Biochemist: This site mixes exposed hydrocarbon with acidic and basic side chains, so a binder has to cover greasy surface without stranding a charge. The target is a DUF2188 domain-containing protein from Alphaproteobacteria, possibly just one domain of it, and the binder is a nanobody.

Target: MDGSPTKSRYYVVYDDGAWMIQCDGENSEPYMYRNDAFRDAVALAHLDGRNGRLADVIVQSEDDLFRPGWDSTRDSYPPPLVPEH

Starting nanobody: QVQLQESGGGLVMTGGSLRLSCAVSGRTDSVHILAWFRQAPGKEREFVSGMIVKASFTYSADSVKDRFTISRDKTKNTVYLQMNSLKPEDTAVYYCAASVRQSADDLEDPDRYDYWGQGTQVTVSS

Structural biologist: Every structure and outcome here is a model's prediction of the interface, not a measurement. Numbering is sequential along each chain, with no antibody scheme. The starting design sets its CDR loops against a target helix and the neighboring strands and loops.

Biochemist: Take alanine 104 to glycine in CDR3, where the methyl group rests against the target's Pro78.

Structural biologist: It outperforms the starting design in silico and becomes the current lead. Gly104 makes a backbone hydrogen bond to the target's Tyr77, perhaps because the loop can now settle closer. CDR2 adjusts too, with Ala55 replacing Lys54 against the target's Glu29 and Tyr31.

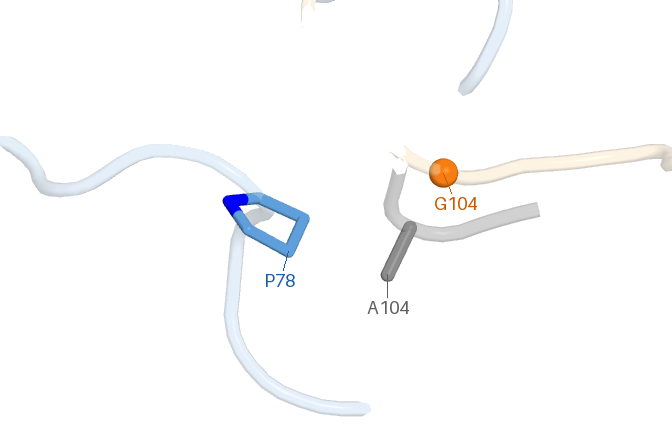
Alanine 104 to glycine near Pro78, with the old side chain gray, the new one orange and target residues blue. Here and below, any dashes link polar atoms that lie close in one sampled model; the text goes by what most predictions agree on, which may be fewer bonds.

Biochemist: Asp106 in CDR3 hydrogen-bonds to the target's His46 and forms a salt bridge with its Arg50. What about aspartate 106 to glutamate?

Structural biologist: That underperforms the current lead by a wide margin in silico. Glu106 only grazes Arg50, the pose shifts, and the binder's Ala55 loses its contacts. The charge is unchanged, so the extra length is the likely problem.

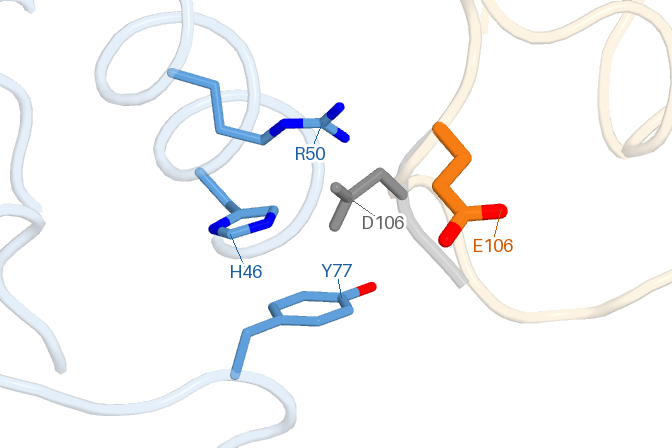
Aspartate 106 to glutamate, with the target's His46, Arg50 and Tyr77.

Biochemist: And serine 56 to proline in CDR2? The serine hydrogen-bonds to the target's Glu29.

Structural biologist: In silico, the variant underperforms. Pro56 lies against the target's Asn27, and the backbone pairing with Glu29 reverts from the binder's Ala55 to Lys54. Proline has no hydrogen-bond donor and constrains the backbone, and either could explain the loss.

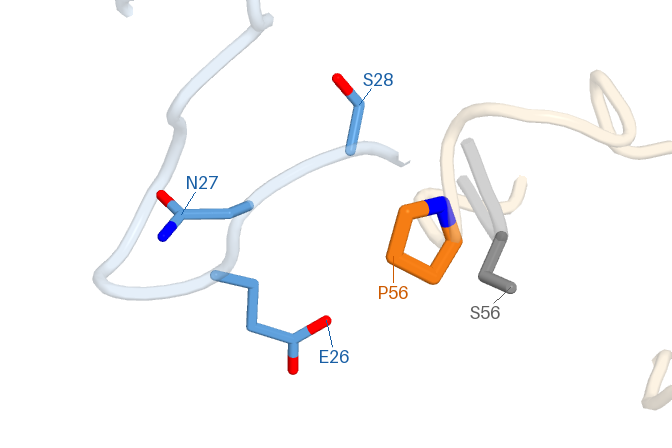
Serine 56 to proline beside the target's Glu26, Asn27 and Ser28, with the old binder laid onto the new pose.

Biochemist: Glu108 in CDR3 touches the target's Leu47 and pairs with its Arg50. How does glutamate 108 to leucine fare?

Structural biologist: It runs level with the current lead in silico and is not kept. Leu108 lies against both residues, so hydrophobic contact may make up for the missing salt bridge.

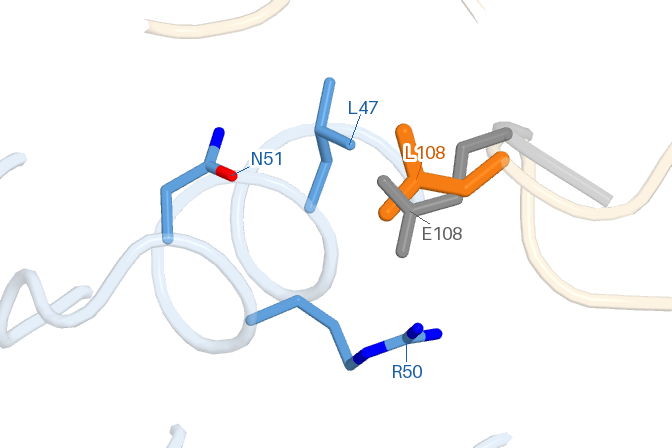
Glutamate 108 to leucine, with the target's Leu47, Arg50 and Asn51.

Biochemist: Consider isoleucine 52 to arginine, tyrosine 59 to isoleucine, aspartate 106 to serine and glutamate 108 to serine together. In CDR2, Ile52 touches the target's Asp40 and Leu44, and Tyr59 its Leu44 and Leu47. Both acids pair with its Arg50.

Structural biologist: The combination underperforms badly in silico, and the model cannot place it reliably. It removes both salt bridges to Arg50 and puts a charge beside Leu44, but no single mutation can be blamed.

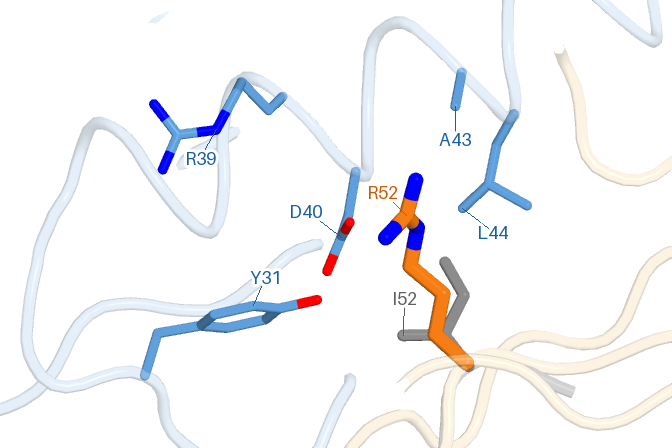
Isoleucine 52 to arginine near the target's Asp40, Ala43 and Leu44, with the variant laid onto the earlier pose.

Biochemist: What about isoleucine 52 to serine alone, at that same contact with the target's Asp40 and Leu44?

Structural biologist: This also underperforms heavily in silico, with no dependable pose. A small polar side chain probably leaves Leu44 poorly covered.

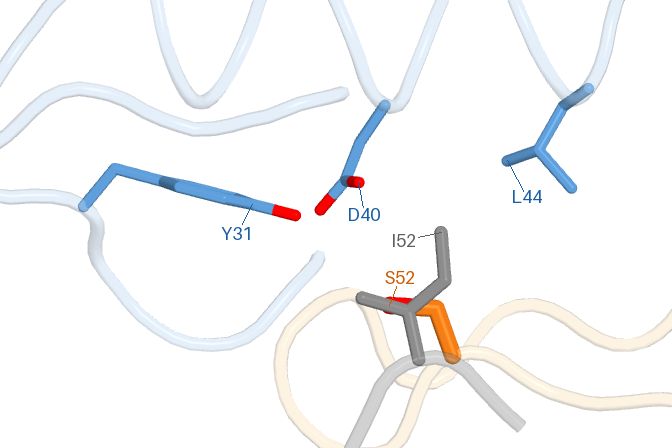
Isoleucine 52 to serine, with the target's Tyr31, Asp40 and Leu44.

Biochemist: In CDR3, take glycine 104 to arginine, aspartate 105 to glycine, aspartate 106 to glycine and glutamate 108 to aspartate. Gly104 bonds to the target's Tyr77, which Asp105 only brushes. Asp106 holds the target's His46 and Arg50, and Glu108 its Leu47 and Arg50.

Structural biologist: Together they outperform the current lead in silico, and all four are carried forward. Asp108 keeps the salt bridge and the Leu47 contact, while positions 104 to 106 make only glancing contact. The binder's Arg112 gains a hydrogen bond to Tyr77, and its Lys74 loses a salt bridge with the target's Glu29. A more flexible, less acidic loop may fit better, though the credit cannot be divided.

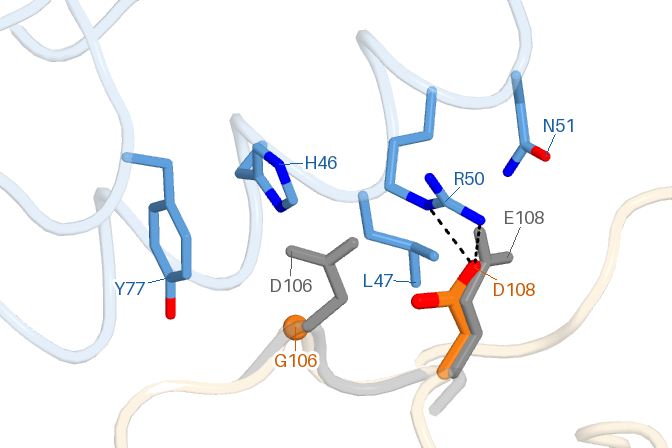
Glutamate 108 to aspartate and aspartate 106 to glycine, with the target's His46, Leu47, Arg50 and Tyr77.

Biochemist: Leu107 in CDR3 sits against Ala43 and Leu44 on the target helix. What does leucine 107 to methionine do?

Structural biologist: It underperforms sharply in silico and yields no trustworthy complex. Both residues are hydrophobic, so leucine's compact, branched shape seems to matter.

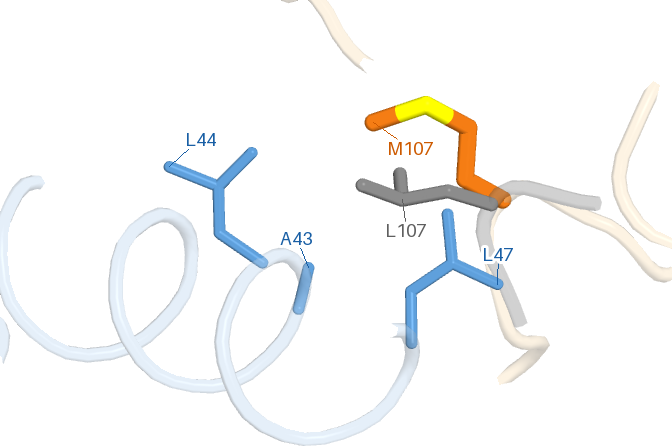
Leucine 107 to methionine, with the target's Ala43, Leu44 and Leu47.

Biochemist: Suppose we combine lysine 54 to glutamate, alanine 55 to tryptophan, tyrosine 59 to glutamate and aspartate 108 to tyrosine. Lys54 skims the target's Glu29, while Ala55 pairs with that residue's backbone and touches Tyr31. Tyr59 covers the target's Leu44 and Leu47, and Asp108 meets its Leu47 and Arg50.

Structural biologist: In silico that underperforms severely, leaving the pose uncertain. An acid near Glu29, a large ring at 55 and a charge against the leucines are all plausible causes.

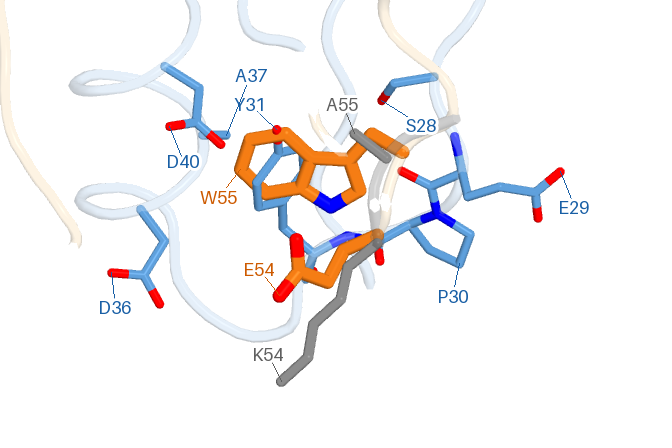
Alanine 55 to tryptophan and lysine 54 to glutamate near the target's Glu29, Tyr31 and Asp40, with the variant laid onto the earlier pose.

Biochemist: The binder's Arg104 has only slight contact with the target's Tyr77 and Pro78. What about arginine 104 to glycine?

Structural biologist: The variant outperforms the current lead in silico and replaces it. Gly104 makes equally slight contact, and the binder's Arg112 loses its bond to Tyr77, so the contacts don't explain the gain. Glycine has now beaten both alanine and arginine here, which suggests a benefit from backbone freedom.

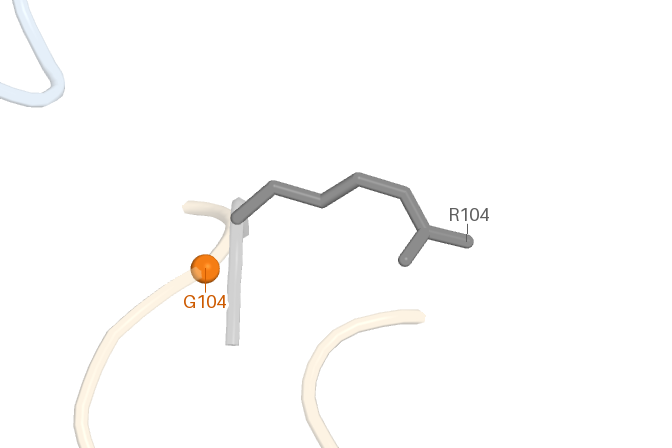
Arginine 104 to glycine, with no target residue close enough to be drawn.

Biochemist: And alanine 55 to serine, where the binder pairs with the backbone of the target's Glu29 and touches its Tyr31?

Structural biologist: Serine underperforms alanine in silico. It keeps both contacts and even adds a hydrogen bond to Tyr31. That bond may not repay the cost of taking a hydroxyl out of water.

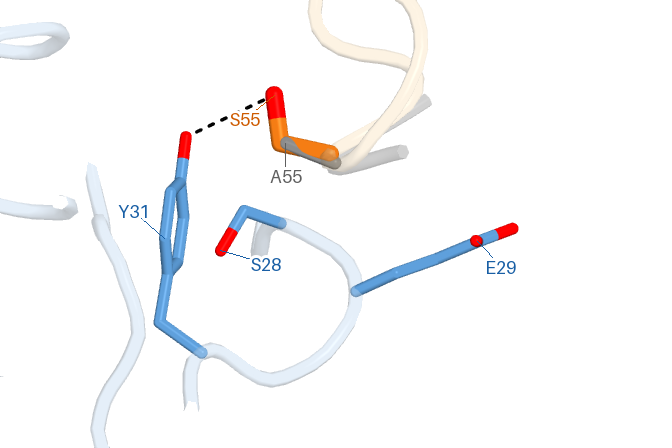
Alanine 55 to serine, with the target's Ser28, Glu29 and Tyr31.

Biochemist: Take isoleucine 52 to valine, alanine 55 to proline, glycine 104 to alanine and aspartate 108 to tyrosine. On the target, Ile52 meets Asp40 and Leu44, Ala55 meets Glu29 and Tyr31, Gly104 grazes Tyr77 and Pro78, and Asp108 meets Leu47 and Arg50.

Structural biologist: The set underperforms greatly in silico, and no convincing placement emerges. Proline could disrupt the backbone pairing and valine could cover Leu44 less well, but this variant cannot separate the effects.

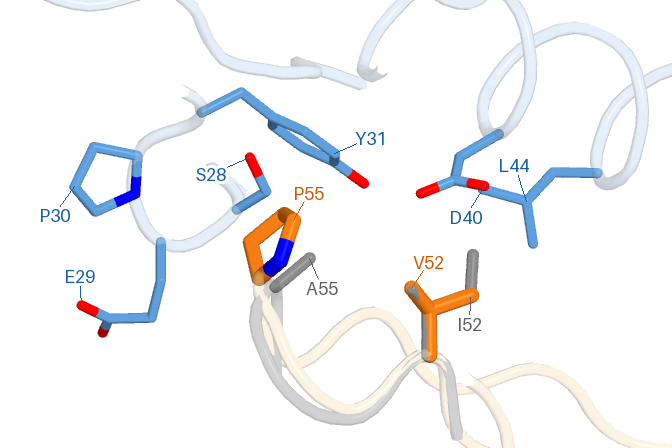
Alanine 55 to proline and isoleucine 52 to valine near the target's Glu29, Tyr31, Asp40 and Leu44, with the variant laid onto the earlier pose.

Biochemist: What about aspartate 108 to glutamate alone, at that contact with the target's Leu47 and Arg50?

Structural biologist: The two are about even in silico, so aspartate stays. Glu108 retains the salt bridge and the Leu47 contact. Either length apparently reaches, so shortening this acid probably did not drive the earlier gain.

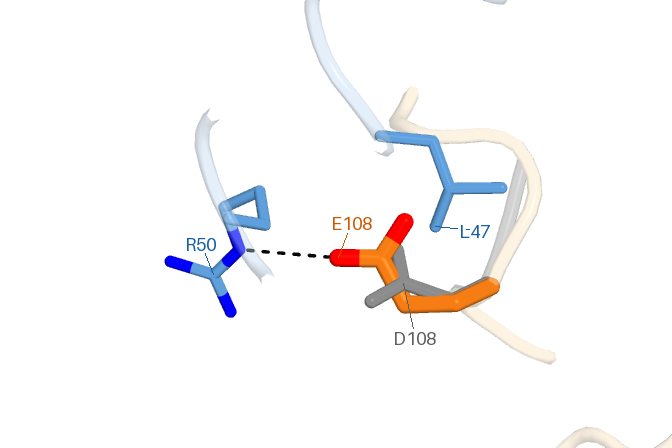
Aspartate 108 to glutamate, with the target's Leu47 and Arg50.

Biochemist: Consider phenylalanine 57 to glutamate, glycine 106 to asparagine, leucine 107 to tyrosine and aspartate 108 to asparagine. Phe57 in CDR2 nestles among the target's Tyr10, Ile21, Asn27, Ser28 and Leu44. Gly106 skims the target's His46 and Tyr77, Leu107 meets its Ala43 and Leu44, and Asp108 its Leu47 and Arg50.

Structural biologist: This underperforms by a long way in silico, with no credible pose. Putting a charge in Phe57's largely hydrophobic pocket and enlarging Leu107 both look costly, though neither is isolated.

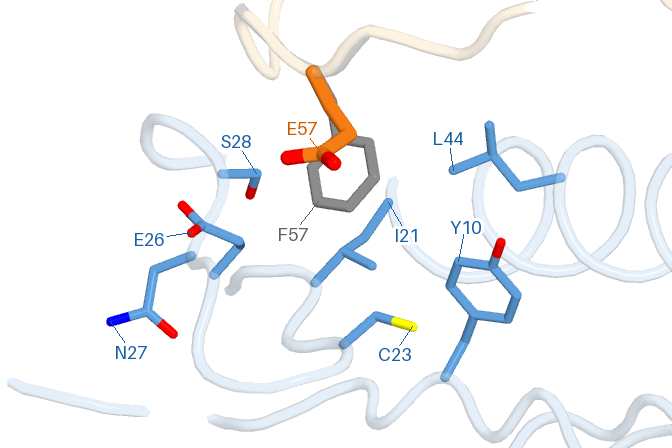
Phenylalanine 57 to glutamate among the target's Tyr10, Ile21, Asn27, Ser28 and Leu44, with the variant laid onto the earlier pose.

Biochemist: How does alanine 55 to proline do by itself, against the target's Glu29 and Tyr31?

Structural biologist: Even alone it underperforms drastically in silico, and the model finds no settled arrangement. Proline lacks an amide hydrogen and restricts the loop, which probably prevents the backbone pairing with Glu29.

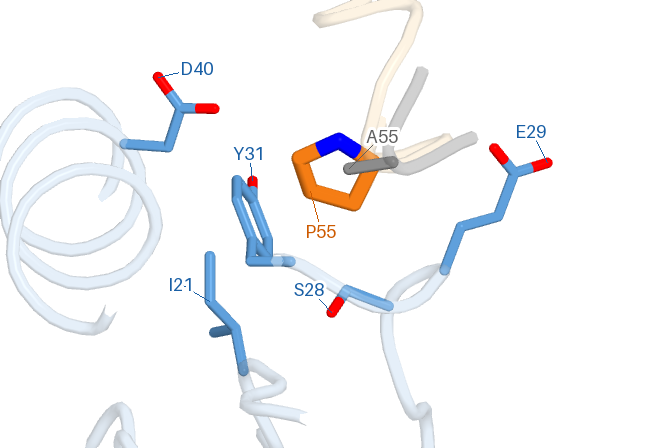
Alanine 55 to proline, with the target's Ser28, Glu29 and Tyr31.

Biochemist: Now combine alanine 55 to proline with glycine 105 to asparagine, leucine 107 to phenylalanine and aspartate 108 to glutamate. In the current lead, Gly105 makes a backbone hydrogen bond to the target's Tyr77. The others touch the target's Glu29 and Tyr31, Ala43 and Leu44, and Leu47 and Arg50, respectively.

Structural biologist: In silico it underperforms steeply, again without a reliable pose. Pro55 is enough to cause that, so we learn little about the other mutations.

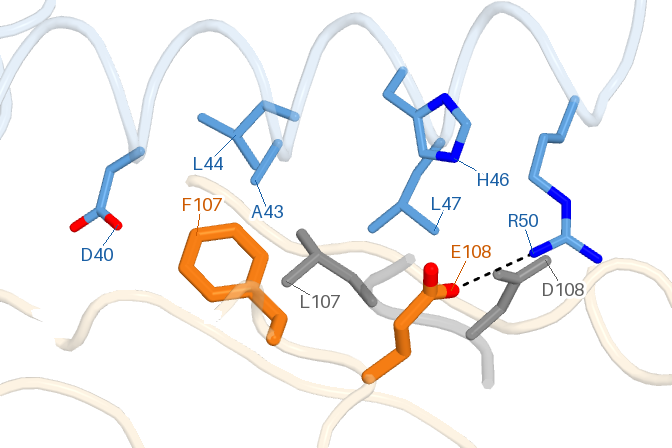
Leucine 107 to phenylalanine and aspartate 108 to glutamate, with the target's Ala43, Leu44, Leu47 and Arg50.

Biochemist: His32 in CDR1 hydrogen-bonds to the target's Asp40. What about histidine 32 to asparagine?

Structural biologist: It underperforms the current lead in silico. Asn32 makes no consistent target contact, and the binder's Phe57 loses touch with the target's Tyr10. Asparagine can donate a hydrogen bond but may be too short here.

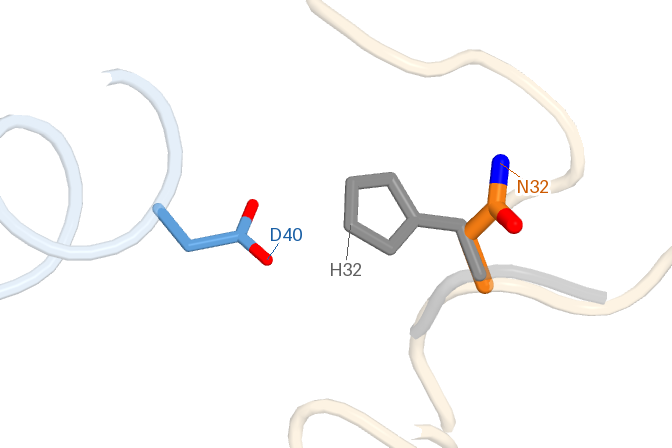
Histidine 32 to asparagine, with the target's Asp40.

Biochemist: And alanine 55 to asparagine, at the contact with the target's Glu29 and Tyr31?

Structural biologist: Asparagine underperforms by a large margin in silico. It touches the target's Ser28 and hydrogen-bonds to Tyr31, but the backbone bond to Glu29 is gone. The larger side chain probably pushes the two backbones apart.

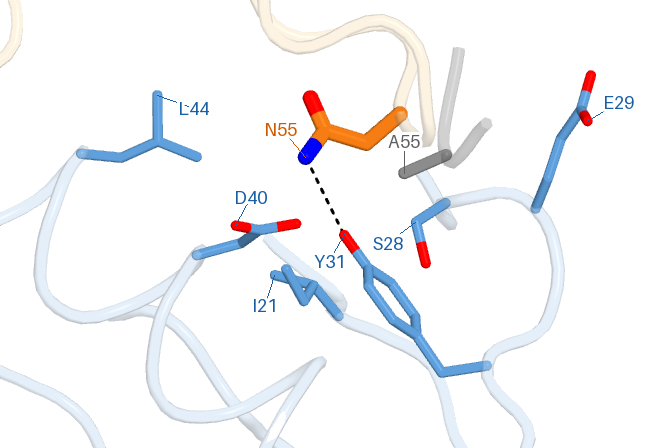
Alanine 55 to asparagine, with the target's Ser28, Glu29 and Tyr31.

Biochemist: Which design comes out best overall?

Structural biologist: The one with glycines at 104, 105 and 106 and aspartate at 108. It far outperforms the starting design in silico, although its predicted interface is only moderately confident.

Final nanobody: QVQLQESGGGLVMTGGSLRLSCAVSGRTDSVHILAWFRQAPGKEREFVSGMIVKASFTYSADSVKDRFTISRDKTKNTVYLQMNSLKPEDTAVYYCAASVRQSGGGLDDPDRYDYWGQGTQVTVSS

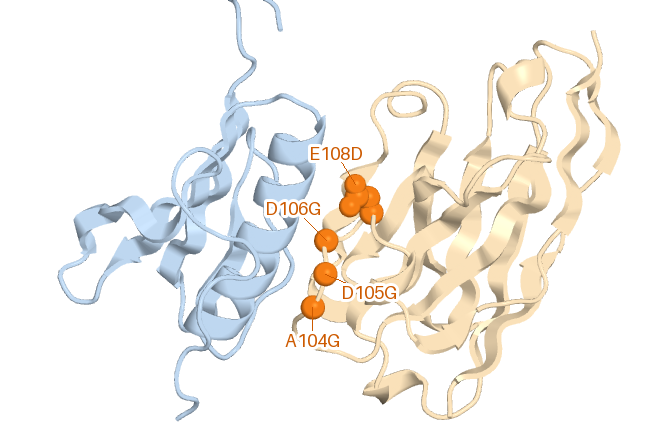
The whole final complex, with the target pale blue, the binder pale orange and side chains that differ from the start as orange spheres.

Biochemist: So what does this target want from a binder?

Structural biologist: The predictions favor a close-fitting hydrophobic cover for the target's Leu44, made by the binder's Ile52, Phe57, Tyr59 and Leu107. Single mutations support isoleucine at 52 and leucine at 107, whereas the case for the two aromatics rests mainly on their contacts. They also favor histidine at 32 to reach the target's Asp40, serine over proline at 56, and a small nonpolar alanine at 55 for backbone pairing with the target's Glu29.

In CDR3 they favor glycine at 104, within a flexible stretch beside the target's Tyr77. Position 108 accepts either acid, or leucine in the earlier loop, against the target's Leu47 and Arg50. The framework's Asp62 pairs with the target's Arg53, while the binder's Lys65 brings a like charge near it, but neither position is tested.

The predictions argue against proline or polar side chains at 55, serine at 52, glutamate at 106 and even methionine at 107. Here, keeping the shape and the backbone pairing appears to matter more than adding a hydrogen bond.